Researcher: The target is a bacterial DUF1330 domain-containing protein, and the binder is a nanobody aimed at a site formed mainly by helices and strands.

Target sequence: MGVIMRIIQQFDPAYEREFMALEKQFDALEKQRPDYPKGKRMQPISGGEPAHSLIWQYEFPDLETAYQTLNFFSGDDGHEDLFRQQVAFIRLVKIEFYKSLDF

Starting nanobody, numbered sequentially: EVQLVESGGGQVETGGSLRLSCQASGSLDDINLLAWFRQRPGKEREFVATIMRFFGRITYGSSVKGRFTISRDNAKSTVYLQMNSLKPEDTAVYYCYAVTEVGYSWGQGTQVTVSS

A model of the two together, with the target as the first chain:
Amino acid sequence: MGVIMRIIQQFDPAYEREFMALEKQFDALEKQRPDYPKGKRMQPISGGEPAHSLIWQYEFPDLETAYQTLNFFSGDDGHEDLFRQQVAFIRLVKIEFYKSLDF
Amino acid sequence: EVQLVESGGGQVETGGSLRLSCQASGSLDDINLLAWFRQRPGKEREFVATIMRFFGRITYGSSVKGRFTISRDNAKSTVYLQMNSLKPEDTAVYYCYAVTEVGYSWGQGTQVTVSS
């Protein structure tokens, strides 16, 4: 049974353009590297999260694999450079886990 | 709202060391991102170091990598910044920053002065 992990980040709305430019660069890095999970990026239209949120989501075979992937990105200079720029714009971060239900 | 109190700032000579502390008002397990920023005279606030809870990720600013070490003590609800090989350009007000599931907080800052 699969587990969906969502990383939900609210960013400072005054810096939406900067935040999204960095997310585009993270997406490009992920697509270039076979060792990266290819998560889906979403922005809310409606619901519980405000519009100035970025949601990254990926389905893993189990919760243990999802936790292991959270530790996956350390040591990559390109990824670290992007993250260093992004931290100042992050105003809320949460990680949620969902059980995939078949049927 | 988490409250953050920095301490450990002061004056030190070039090449010296200081350890900054940031005590949080609650469990560090409720804080998803902890970071140090600094504001040098006449400059904007700049990134120094961060520890993320779920990413297992520690990241340093390029100018401090290899000299500064961020760490935490969950039992004391405290984040540390060990600063070694200090230079005059490290002179700044150092701020602790925390991001939770419900918001963010800045500390009041602690002054670090590195003399020649």

How do they meet?

Modeller: The nanobody's CDR2 lies against target Leu70, Phe83 and Ile95, its framework covers Arg84, Val87 and Ala88, and CDR3 runs along Ile90 to Lys94. All structures and binding outcomes here are computed, not measured.

Researcher: If M52F/R57I/E101D were built, would it beat the starting design?

Modeller: Most likely, and by a wide margin. In CDR2, Phe52 keeps methionine's contact with target Phe83 and adds Val93. Ile57 gives up arginine's hydrogen bond to target His79 but touches Glu80 as well as Phe83. In CDR3, Asp101 stays against target Lys94. Binder Phe55 also gains a backbone hydrogen bond to Leu70. Fuller hydrophobic packing may explain the gain, though no single mutation can take credit. This becomes the working design.

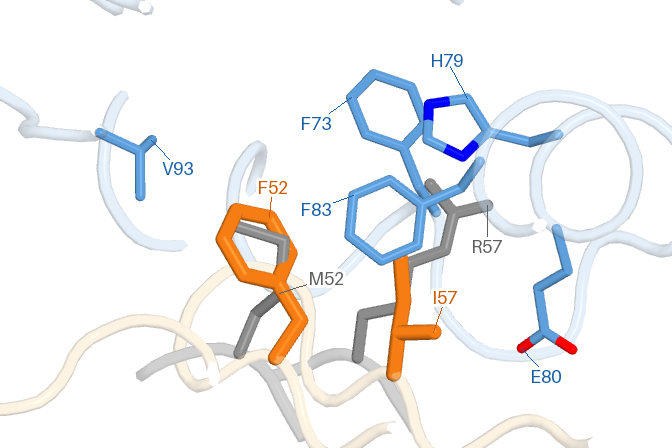
R57I and M52F near target His79, Glu80, Phe83 and Val93, with old side chains gray, new ones orange and target residues blue. Each close-up shows one of several predicted models, with close polar atoms joined by dashes; some don't hold up in repeat predictions, and the text doesn't count them.

Researcher: Weaker or stronger with F55I?

Modeller: Much weaker, by prediction. The CDR2 ring touches target Ile7, Leu70 and Phe73, whereas isoleucine shifts to Tyr67, Leu70 and Asn71 and loses the backbone bond. The shorter, branched side chain probably cannot fill the same hydrophobic space. Phe55 stays.

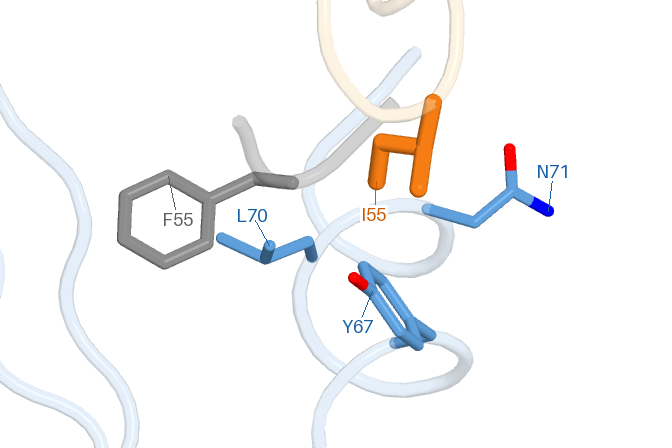
F55I beside target Tyr67, Leu70 and Asn71, with the old binder laid onto the new pose.

Researcher: Would F52M/F54I/I57K raise or lower binding?

Modeller: Most likely lower it sharply. Met52 loses target Val93, Ile54 trades Val93 for Tyr67, and Lys57 leaves Phe83 to lie against Ser74 and Glu80. CDR2 seems to loosen its hold on the hydrophobic patch, but the blame cannot be divided.

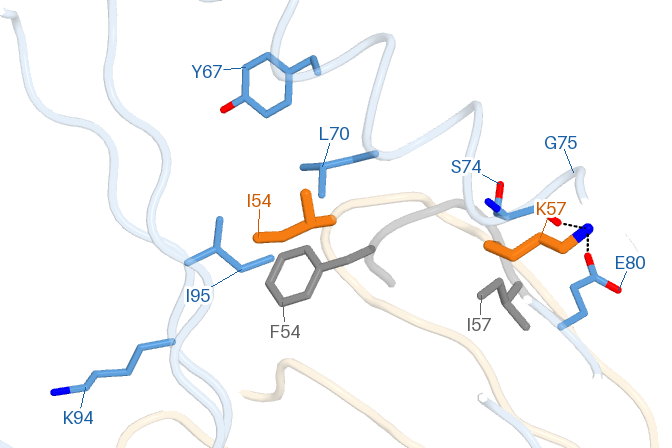
I57K and F54I near target Tyr67, Ser74, Glu80 and Ile95.

Researcher: Would you expect G103E to destabilise the complex?

Modeller: Yes, it is likely destabilised. Glycine and glutamate alike only graze target Arg91 and Leu92, so the new charge finds no salt bridge. The local contacts don't explain the drop, though CDR3 may need glycine's flexibility.

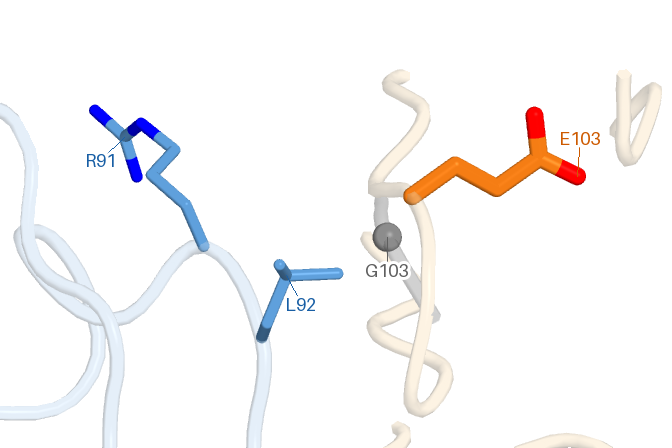
G103E beside target Arg91 and Leu92.

Researcher: Rank T59I against the working design.

Modeller: The working design is predicted to bind far more strongly. Thr59, in CDR2, hydrogen-bonds to target Arg84. Isoleucine has no hydroxyl and settles against Glu80 and Phe83 instead, while binder Phe52 and Phe54 lose Val93. This spot appears to need a polar partner.

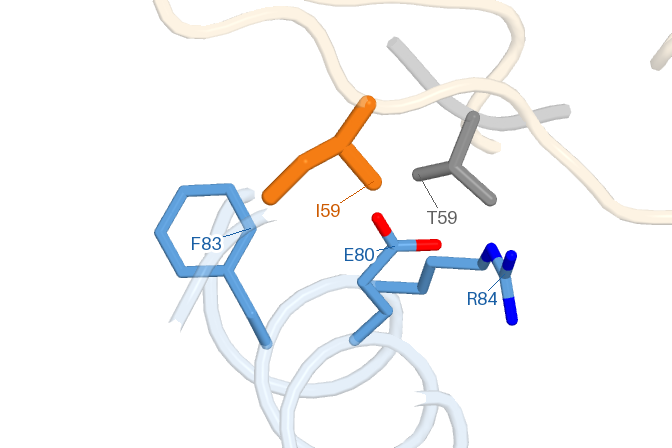
T59I among target Glu80, Phe83 and Arg84.

Researcher: Would a mutant with F52L outdo the working design?

Modeller: Probably not; it would fall far short. Leucine touches target Phe83 but misses Val93, as methionine does, and binder Thr59 loses its bond to Arg84. Phenylalanine's ring seems to have the reach to bridge Phe83 and Val93.

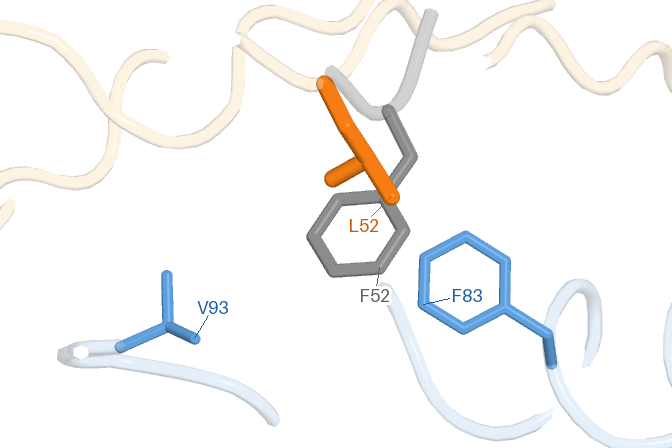
F52L near target Phe83 and Val93.

Researcher: Is F54I/G56D/D101S weaker or stronger?

Modeller: Predicted to be far weaker. No reliable binding pose emerges, so the new contacts are unknown. In the working design, Phe54 covers target Val93 and Ile95, Gly56 bonds to Ser74 through its backbone, and Asp101 meets Lys94. Aspartate might crowd the space at 56, but that is a guess.

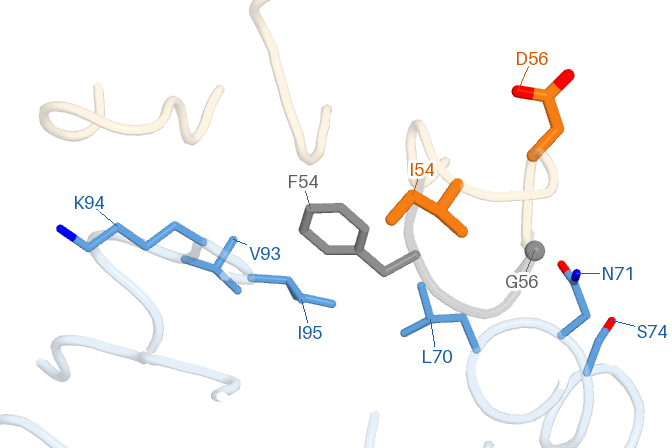
F54I and G56D overlaid on the earlier pose, near target Ser74, Val93 and Ile95.

Researcher: Does Y97N move binding up or down?

Modeller: Far down, most likely, with no dependable pose. Tyr97, at the base of CDR3, hydrogen-bonds to target Arg91 and the backbone of Ile90. Asparagine is polar too, but presumably too short to reach them.

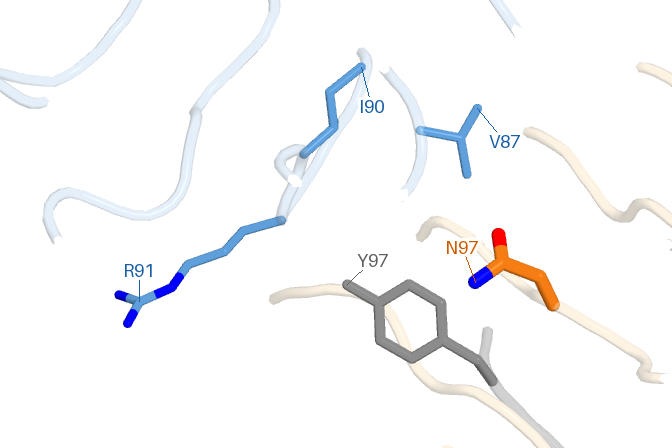
Y97N near target Val87, Ile90 and Arg91.

Researcher: Would F52N/I58V/Y97I destabilise the complex?

Modeller: Very likely, and severely; the placement becomes uncertain. The mutant gives up both the Phe52 ring and the Tyr97 hydroxyl, and either loss could be enough. Binder Ile58 only brushes target Glu80, so we learn little about valine there.

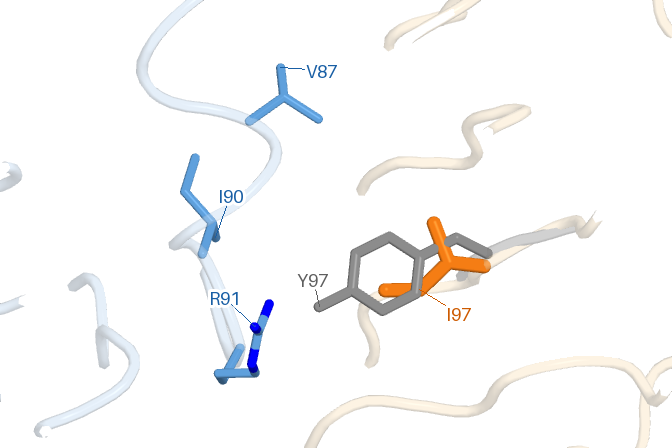
Y97I overlaid on the earlier pose, near target Val87, Ile90 and Arg91.

Researcher: Which binds more strongly, D101Y or the working design?

Modeller: The working design, by a large predicted margin. Both side chains rest against target Lys94, so contacts alone don't explain it. A small, negatively charged residue plausibly suits that lysine better than a bulky neutral ring.

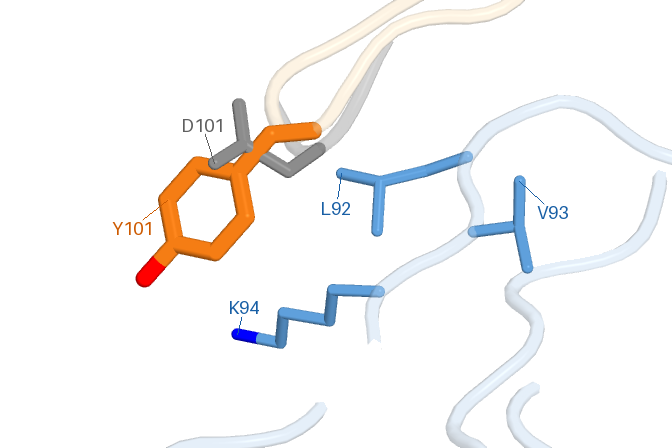
D101Y beside target Leu92, Val93 and Lys94.

Researcher: Would F54I alone beat the working design?

Modeller: Most likely, yes. Isoleucine keeps the ring's contacts with target Val93 and Ile95, although binder Phe55 loses its backbone bond to Leu70. The contacts show no obvious gain; perhaps a compact, branched side chain fits this strand more comfortably. The earlier setbacks containing F54I therefore probably stem from its companions. It joins the working design.

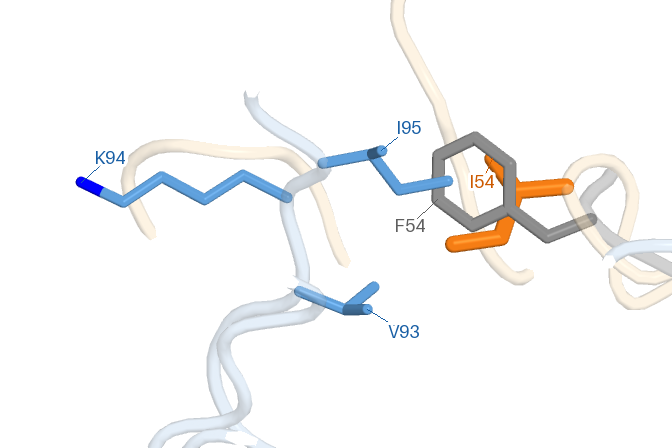
F54I against target Val93, Lys94 and Ile95.

Researcher: Weaker or stronger with V102Y?

Modeller: Neither, by prediction. Both residues make only glancing contact with target Leu92, so this CDR3 position seems peripheral. Val102 stays.

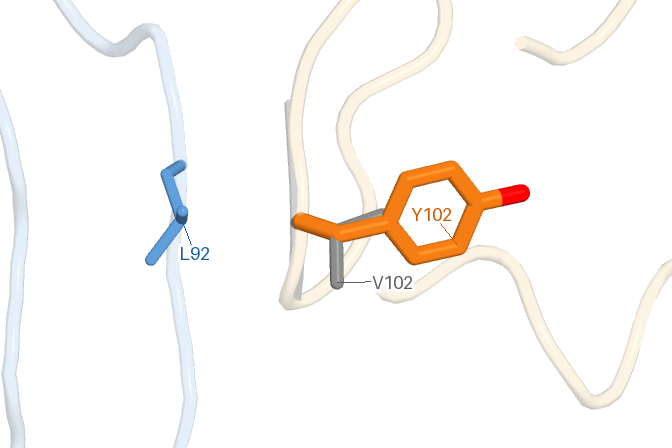
V102Y beside target Leu92.

Researcher: Would Y97F raise or lower binding?

Modeller: It is expected to lower it greatly, leaving no convincing pose. Only the hydroxyl is removed, which points to the hydrogen bonds with target Ile90 and Arg91 as the key contribution. With the asparagine result, it suggests that reach and a polar tip are both needed.

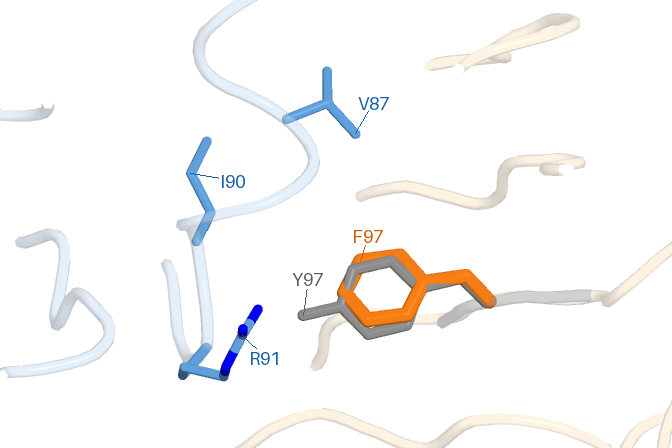
Y97F overlaid on the earlier pose, near target Val87, Ile90 and Arg91.

Researcher: Would L33F/F52W/G56Y unsettle the complex?

Modeller: Yes, it is likely badly destabilised, with no trustworthy placement. Leu33, in CDR1, and Phe52 already share target Phe83, and Gly56 sits by Ser74. Enlarging them all may overcrowd the interface, though the culprit is unclear.

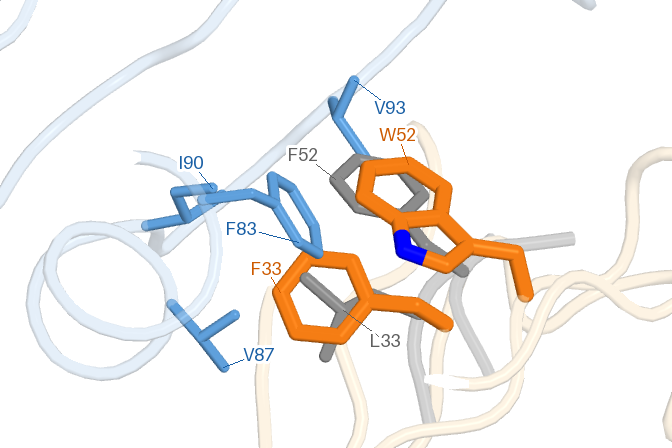
F52W and L33F overlaid on the earlier pose, near target Phe83, Val87 and Val93.

Researcher: How does I57K/D101S/V102T rank against the working design?

Modeller: It appears far weaker. Lys57 abandons target Glu80 and Phe83 to hydrogen-bond with His79, Ser101 nearly loses Lys94, and Thr102 stays marginal. Binder Gly56 and Thr59 lose their bonds to Ser74 and Arg84. New salt bridges from binder Lys65 to target Asp77 and Glu80 apparently do not compensate.

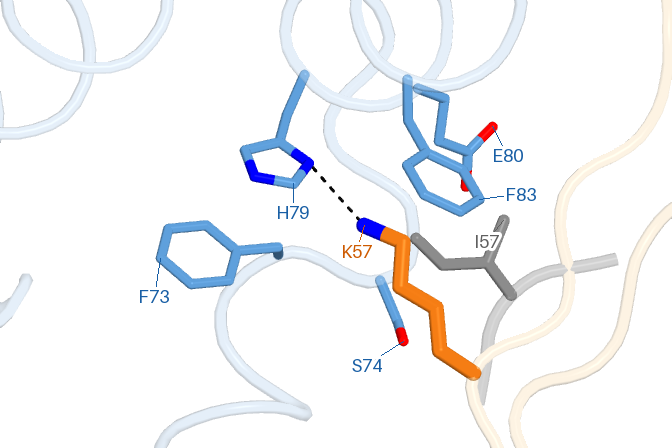
I57K near target His79, Glu80 and Phe83.

Researcher: If L33Y/I54L/Y97F were built, would it come out ahead?

Modeller: Probably not; it would trail far behind, with no well-defined pose. Losing the Tyr97 hydroxyl does that by itself, so we cannot judge Tyr33 or Leu54, which replace residues facing target Phe83 and Val87, and Val93 and Ile95, respectively.

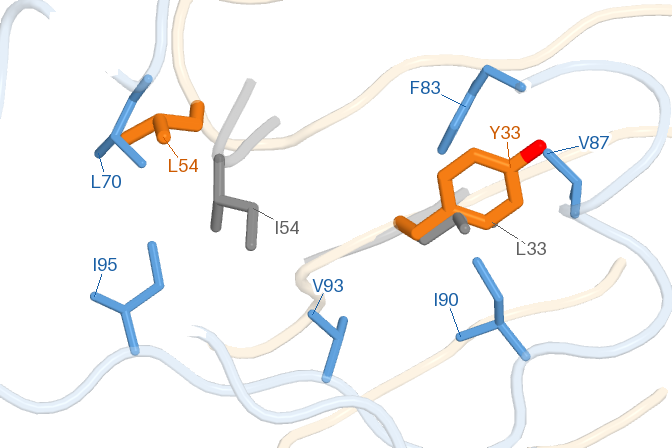
I54L and L33Y overlaid on the earlier pose, near target Phe83, Val87, Val93 and Ile95.

Researcher: Is F55I/G56R/Y104W stronger or weaker?

Modeller: Much weaker in the prediction. Ile55 keeps target Leu70 but loses Ile7, and Arg56 gives up the Ser74 bond without finding a stable partner. In CDR3, Trp104 still touches target Arg91 but lacks Tyr104's backbone bond to it. F55I is costly alone, so the others' shares are uncertain.

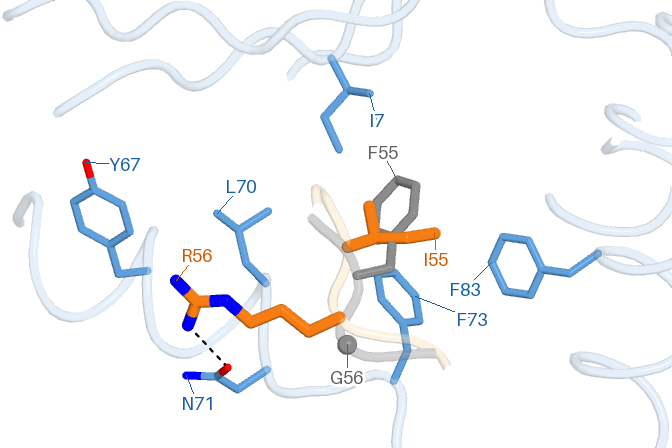
F55I and G56R near target Ile7, Leu70 and Phe73.

Researcher: Which design is best overall?

Modeller: The one with M52F/F54I/R57I/E101D, which has a confidently modelled interface and is predicted to bind far better than the start.

Final sequence: EVQLVESGGGQVETGGSLRLSCQASGSLDDINLLAWFRQRPGKEREFVATIFRIFGIITYGSSVKGRFTISRDNAKSTVYLQMNSLKPEDTAVYYCYAVTDVGYSWGQGTQVTVSS

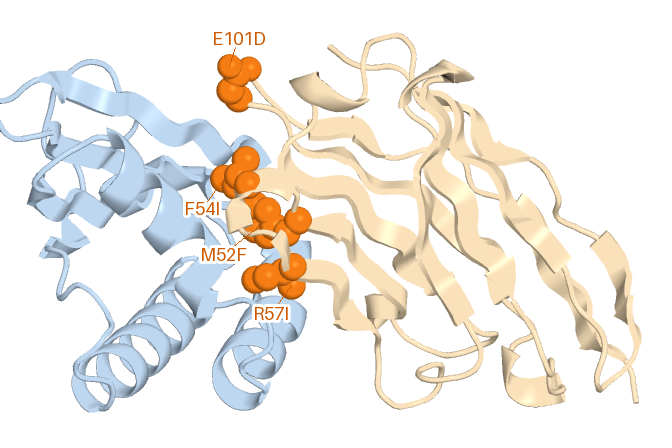
The final complex, with the target pale blue, the binder pale orange and side chains that differ from the start as orange spheres.

Researcher: So what does this target want from a binder?

Modeller: The predictions favor well-fitted hydrophobic side chains in CDR2: Phe52 bridging target Phe83 and Val93, Ile54 on Val93 and Ile95, and Phe55 on Ile7 and Leu70. Ile57 on Phe83 also looks suitable, though it is never changed alone.

They also favor specific polar partners: binder Tyr97 for target Ile90 and Arg91, Thr59 for Glu80 and Arg84, and a small acidic residue at 101 beside Lys94. Binder Leu33, Phe37 and Phe47 cover target Val87 in the final design, while Thr100 and Tyr104 pair with the strand's backbone.

They argue against removing the hydroxyls at binder positions 59 and 97, shrinking the rings at 52 and 55, or placing tyrosine at 101 or glutamate at 103. Replacing Gly56 or enlarging Leu33 looks risky too, although that evidence comes only from combined mutations.